# Side-chain replacements in a minibinder against a DUF5071 domain

A lone cysteine, set in a loop beside an asparagine and a tryptophan, marked the binding site on the DUF5071 domain-containing protein from Timonella senegalensis. All structures and binding outcomes described here came from computation, not experiment.

Target sequence: MNQPVNQPVNQPVQLPDRQLPDRQFPDLHLPDLKRLVPRDKHDDSHMEQLLQLATPEIEPILPALLEWIQDCNWPIAAKVVPLLAQHETAVVPLAQSLLAPEHTDDGWKYWIVSALLPKFSGTAIQQLRPTLERIIMAPTPGESLEEVDQVAMELLTEQH

Starting 94-residue binder: SEEEDERFTVKLRKVFGRLQYELYELGIDPDDPEAMREFLKKAREKIKEFLRKNPEVYDFIEEKYPELLDLDDEGENPFEVFARDVDPGYFERR

Predicted starting complex, target first:
Amino acid sequence: MNQPVNQPVNQPVQLPDRQLPDRQFPDLHLPDLKRLVPRDKHDDSHMEQLLQLATPEIEPILPALLEWIQDCNWPIAAKVVPLLAQHETAVVPLAQSLLAPEHTDDGWKYWIVSALLPKFSGTAIQQLRPTLERIIMAPTPGESLEEVDQVAMELLTEQH
Amino acid sequence: SEEEDERFTVKLRKVFGRLQYELYELGIDPDDPEAMREFLKKAREKIKEFLRKNPEVYDFIEEKYPELLDLDDEGENPFEVFARDVDPGYFERR
């Protein structure tokens, strides 16, 4: 949604409505945006609408969408993973936070590294490389148990 | 030991978890028996390769869960064996 387009009273006969491309998607208020997040592990009812959002529009709910890949054996995760990858530039800082040693859900880390990150571009992986190298070189005990270090090594080996 | 058994169980959960994710990613209709048969054939080959590379896990399964080693093309669905013998909550979490 656009505020009133610059429709200067000084312009001659041009019709500002030729600026039509600025209205393809409605601006979503945050509570309406949150309603698009899957409500259970089978709820794909809003995925088509989610796939249409640009990165600035979807960004506020990316943390909630990331929660749906805590266990990629949930059926919805295979649909959420490619959606997250479409917005890798906004997801990278969230992934850095979730892969930090202070975060103790190591199963979630496993799925981030093994299912999500293989879909990221080389540029995004390069931004994550220091985090991935820490996991490889100095894994926490939970990261070792959940094999997060092993899948991080596989990722970096396959990516370059 | 009990710690080793836990480690080997985690490795098995990872193998089956990755295969389950692949099934979802491919969008295979579970009511299409030919597509499922072909997927399970590939899944069995991947499980066999994992066991070849991890003989200590093979020995663990042979001792504790020997039905999981029946990986012939006409054998029981290995996900059903895994869920029954190793991870009883497997299907409930899906």

In the starting model, binder helix 1 lay across the target's C72 loop and neighbouring helices, while the binder's C-terminal tail reached target K41. Each variant was compared with the parent sequence, meaning the best design up to that point.

## 1. Positions 10 and 93

The first variant combined V to P at position 10 with R to I at position 93. V10 had rested on target L145, and the R93 backbone had hydrogen-bonded to target K41. The variant was predicted to bind far worse. It could not be placed reliably on the target. Proline may have distorted helix 1, although its effect was not isolated.

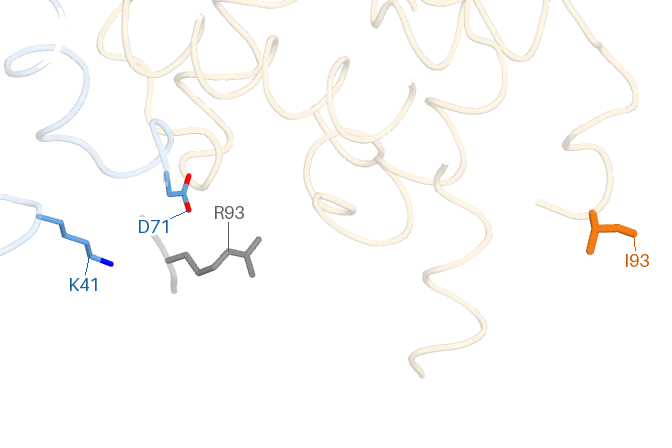
R to I at position 93 near target K41 and D71, with the variant overlaid on the parent pose (old side chain gray, new orange, target residues blue). Throughout, dashed lines are the polar contacts of just the one model drawn; a bond that most other predictions lack is treated as absent in the text.

## 2. Positions 24 and 94

The replacements were Y to R at position 24 and R to F at position 94. Y24 had lain against target N73 and P75, while R94 had hydrogen-bonded to K41 and N73. The pair underperformed badly in silico. R24 kept only P75. F94 retained the backbone bond to K41 and touched D71, N73 and W74, but lost the N73 hydrogen bond. The wider tail contact apparently could not offset these losses.

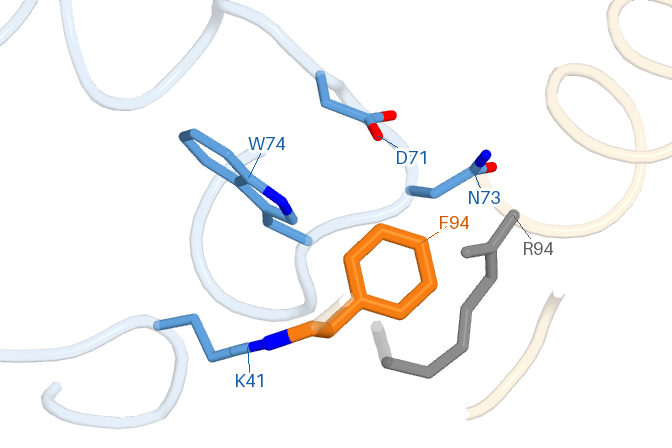
R to F at position 94 beside target K41, D71, N73 and W74, with the parent overlaid on the new pose.

## 3. Positions 14 and 24

K to V at position 14 accompanied Y to M at position 24. K14 had touched target Y110 and formed a salt bridge with E146, and Y24 had covered N73 and P75. Predicted binding was worse. V14 reached only Y110 and M24 only N73. Valine offers an acidic neighbour neither charge nor a side-chain hydrogen bond, which may explain part of the decline.

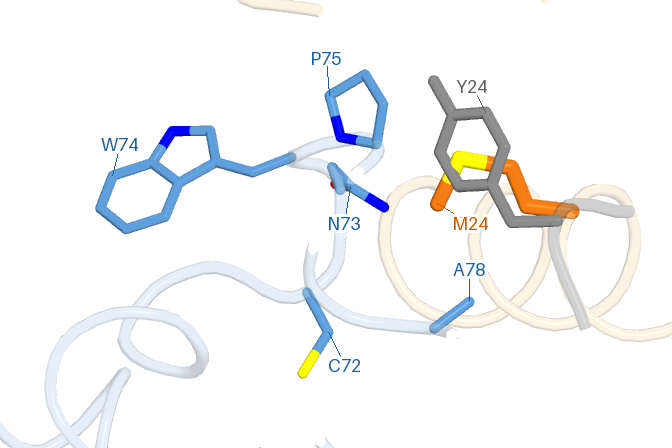
Y to M at position 24 with target C72, N73, W74, P75 and A78.

## 4. Positions 21 and 25

This variant carried Y to S at position 21 and E to S at position 25. Y21 had nestled among target C72, A78, V81, W111 and A115, and E25 had paired with K119. It was predicted to bind much worse. S21 retained only C72, and S25 merely grazed A78. The small, polar serine probably left a largely hydrophobic pocket unfilled, and the salt bridge disappeared as well.

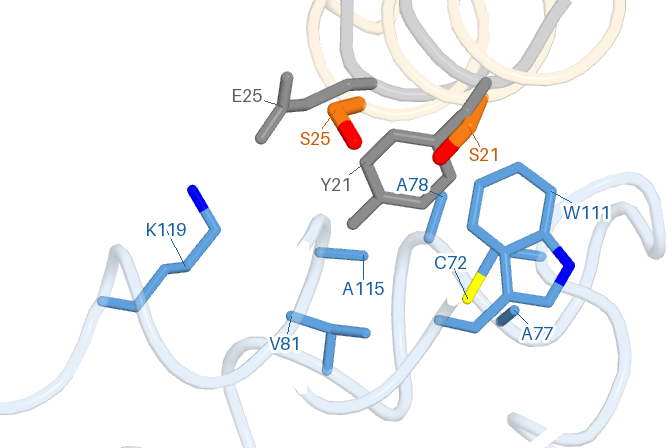
Y to S at position 21 and E to S at position 25, with target C72, A77, A78, V81, W111, A115 and K119.

## 5. Positions 25 and 61

E to M at position 25 was paired with I to V at position 61. E25 had formed the K119 salt bridge, whereas I61, in helix 3, had made no lasting target contact. The variant performed about as well as the parent sequence in silico. M25 leaned on target A78, and V61 stayed off the interface. The salt bridge thus seemed replaceable, pointing to Y21 as the likelier source of the loss in variant 4.

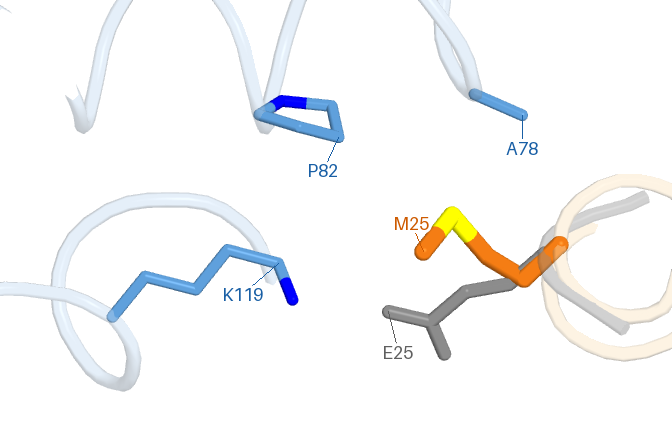
E to M at position 25 near target A78, P82 and K119.

## 6. Positions 20 and 94

Here the replacements were Q to Y at position 20 and R to T at position 94. Both original residues had touched target N73, and R94 had also bonded to K41. Predicted binding was essentially unchanged. Y20 still met N73, but T94 lost steady contact with the target. Elsewhere, binder R18 gained hydrogen bonds to target S114 and binder Y90 reached N73, possibly compensating.

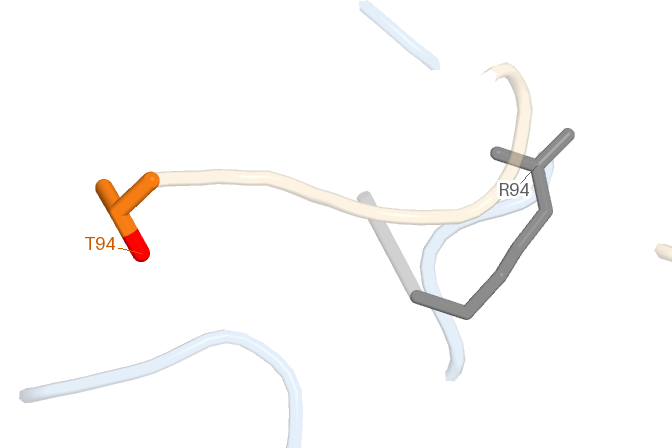
R to T at position 94, with the parent overlaid on the new pose and no target residue near enough to draw.

## 7. Positions 17 and 94

G to T at position 17 came with R to M at position 94. The G17 backbone had hydrogen-bonded to target N73, and R94 to both N73 and K41. This variant underperformed in silico. T17 pressed against C72, N73 and W111 without the backbone bond, and M94 kept only a contact with N73. Since losing R94 had been tolerated in variant 6, crowding at position 17 was a plausible cause.

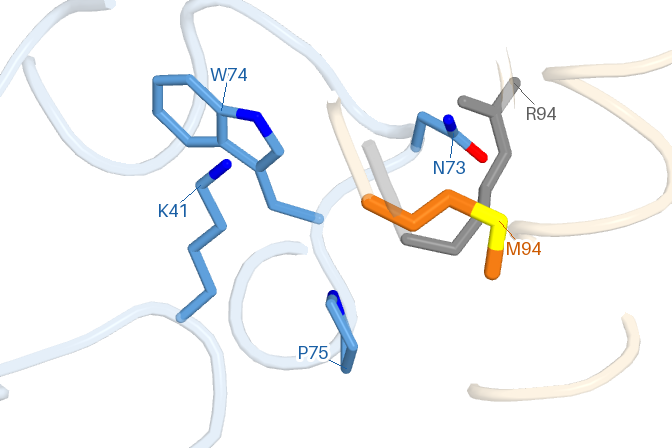
R to M at position 94 with target K41, N73, W74 and P75.

## 8. Positions 21 and 93

The next variant joined Y to K at position 21 and R to N at position 93. Y21 had occupied the pocket beside target C72, and the R93 backbone had bonded to K41. The result was predicted to bind far worse. No dependable binding arrangement emerged. Burying lysine in a nonpolar pocket would be costly, but the loss of R93, shared with variant 1, may also have mattered.

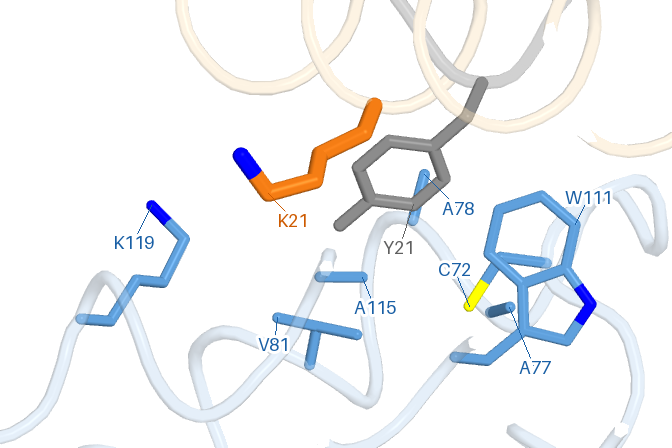
Y to K at position 21 with target C72, A77, A78, V81, W111, A115 and K119.

## 9. Positions 7 and 20

R to L at position 7 was combined with Q to E at position 20. R7 had lacked a steady target partner, and Q20 had rested on target N73. In silico, the variant roughly matched the parent sequence. L7 likewise found no partner, and E20 only brushed N73. Together with variant 6, this suggested that position 20 was permissive.

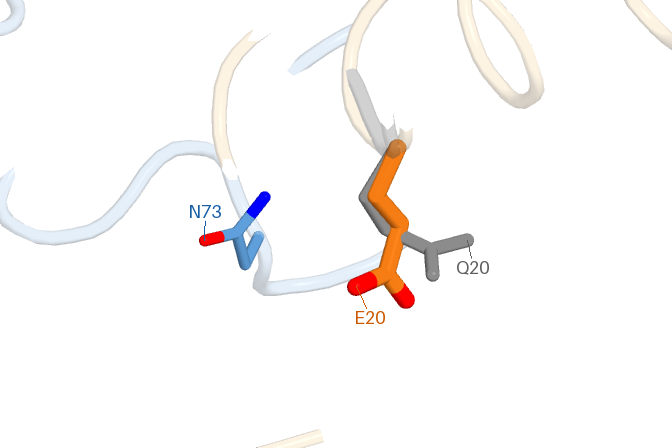
Q to E at position 20 beside target N73.

## 10. Positions 14 and 28

The replacements were K to H at position 14 and I to V at position 28. K14 had contacted target Y110 and paired with E146, while I28, in a loop, had no steady target contact. The variant was predicted to bind better and became the parent sequence, carrying both replacements forward.

H14 lay against Y110 and hydrogen-bonded to both E146 and E147, while V28 remained off the interface. Binder E6 also reached target L145, and binder R13 paired with E146. A compact ring with polar nitrogens plausibly suited this aromatic and acidic patch, although histidine was not tested alone.

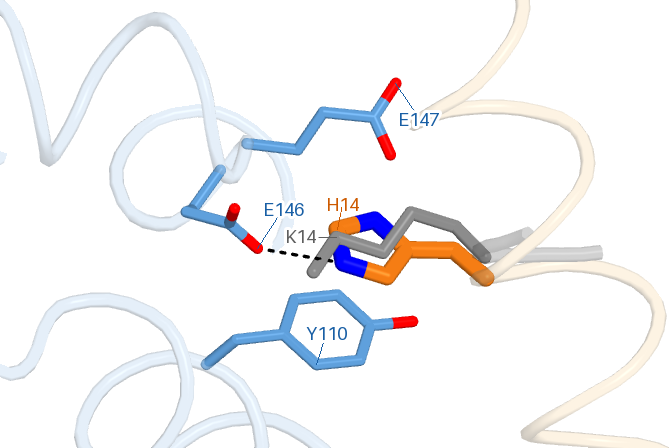
K to H at position 14 with target Y110, E146 and E147.

## 11. Positions 14 and 24

H to W at position 14 accompanied Y to V at position 24. H14 had engaged target Y110, E146 and E147, and Y24 had touched N73 and P75. The variant underperformed the new parent sequence by a wide margin in silico. W14 spread over G107, Y110 and W111 and bonded to E146, but lost E147. V24 touched only A78. Binder E6 and V10 both left target L145, so the larger ring may have displaced the helix, though removing Y24 could also have been responsible.

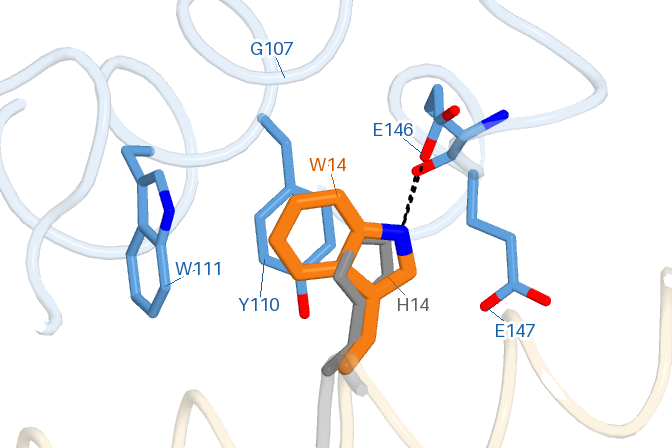
H to W at position 14 with target G107, Y110, W111, E146 and E147.

## 12. Positions 23 and 26

This variant carried L to K at position 23 and L to R at position 26. Neither leucine, both in helix 1, had made steady contact with the target. It outperformed the parent sequence in silico and replaced it, with both changes retained.

Neither new side chain engaged the target, so direct contacts did not explain the gain. Binder Y21 added target A77 and binder Y90 hydrogen-bonded to D71, while the R13 salt bridge and the G17 backbone bond were lost. The charged residues may have acted indirectly, through helix placement or long-range attraction to the acidic target.

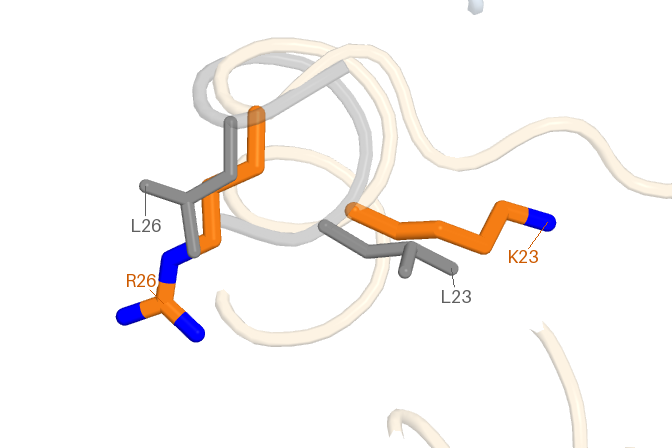
L to K at position 23 and L to R at position 26, with no target residue near enough to draw.

## 13. Positions 14 and 17

H to R at position 14 was paired with G to S at position 17. H14 had bonded to target E146 and E147, and G17 had skimmed C72, N73 and W111. The pair was predicted to bind worse. R14 kept Y110, formed a salt bridge with E147 and bonded to the E146 backbone, while S17 touched W111. Binder R18 lost its bond to the target S114 backbone. As in variant 7, added bulk at position 17 may have hindered close approach, or arginine may have fitted less well than histidine.

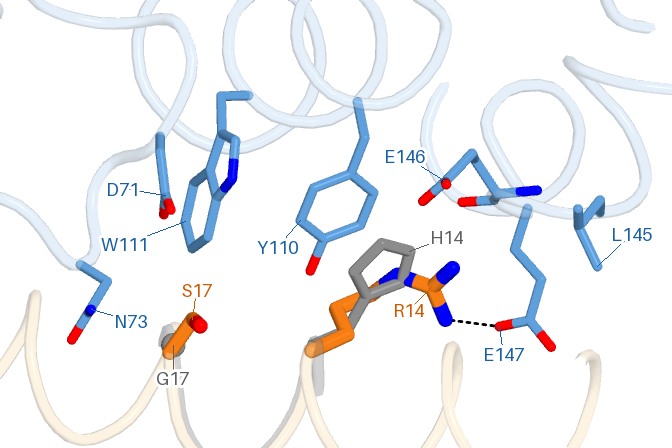
H to R at position 14 and G to S at position 17, with target D71, N73, Y110, W111, L145, E146 and E147.

## 14. Positions 21 and 94

Y to W at position 21 came with R to I at position 94. In this parent sequence, Y21 had touched target C72, A77, A78 and V81, and R94 had lain on W68 and W74. The combination underperformed in silico. W21 extended to W111 and A115. I94 left the two tryptophans for N73 and a backbone bond to K41, and binder Y90 lost D71 and N73. The tail's rearrangement may have outweighed the fuller pocket.

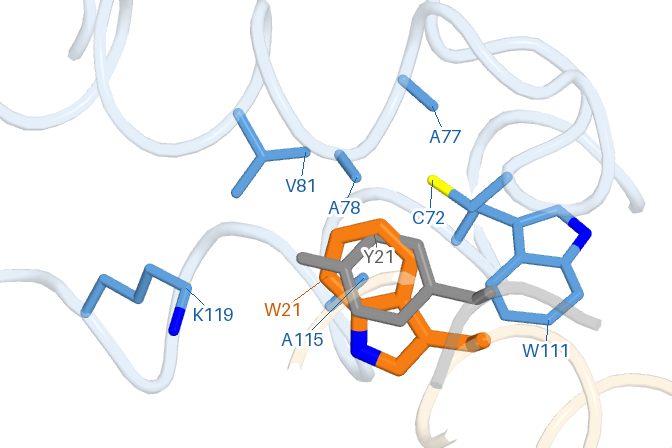
Y to W at position 21 with target C72, A77, A78, V81, W111, A115 and K119.

## 15. Positions 10 and 90

V to H at position 10 was combined with Y to N at position 90. V10 had rested on target L145 and E146, and Y90 had touched and hydrogen-bonded to D71 and N73. Modelled binding was worse. H10 kept both neighbours and added a bond to E146, but N90 scarcely reached D71. Binder F91 and E92 lost their backbone bonds to target K41, suggesting that the longer, aromatic tyrosine had helped seat the tail.

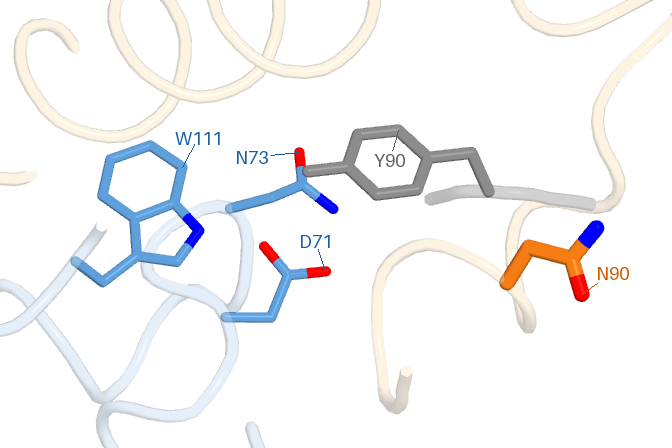
Y to N at position 90 with target D71, N73 and W111.

## The resulting design and the target's preferences

Variant 12 was the best overall, carrying H14, K23, R26 and V28. It was predicted to bind far better than the starting design, with a confidently modelled interface.

Final sequence: SEEEDERFTVKLRHVFGRLQYEKYERGVDPDDPEAMREFLKKAREKIKEFLRKNPEVYDFIEEKYPELLDLDDEGENPFEVFARDVDPGYFERR

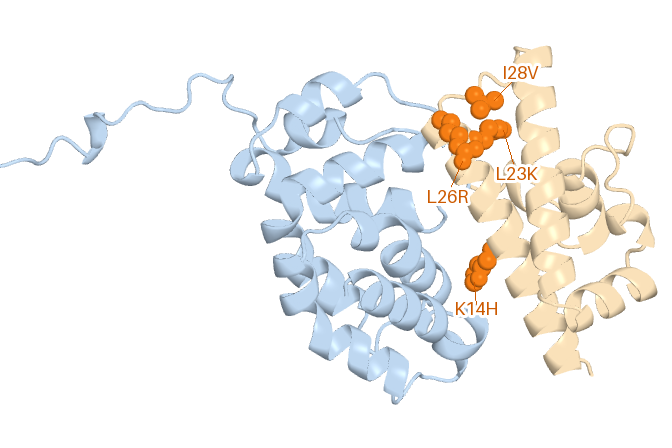
The final complex, with the target pale blue, the binder pale orange and side chains differing from the start as orange spheres.

The predictions favored a helix with tyrosine at position 21 in the hydrophobic pocket by target C72, and histidine at position 14 between target Y110, E146 and E147. Supporting these were binder V10 on target L145, R18 on W111 and S114, and Y24 on W74 and P75. Glycine was preferred at position 17. In the tail, binder Y90 bonded to target D71 and N73, the backbone of positions 91 to 93 held K41, and R94 lay on W68 and W74. Positions 7, 20, 25 and 61 tolerated the changes made in otherwise neutral variants, and basic residues were favored off the interface at 23 and 26.

Because every replacement was tested in a pair, single-position preferences remained inferences. With that caveat, the predictions argued against proline within helix 1, small or charged residues at 21, added bulk at 17, and removal of Y24, Y90 or R93. Additional contacts from a larger side chain did not in themselves improve predicted binding.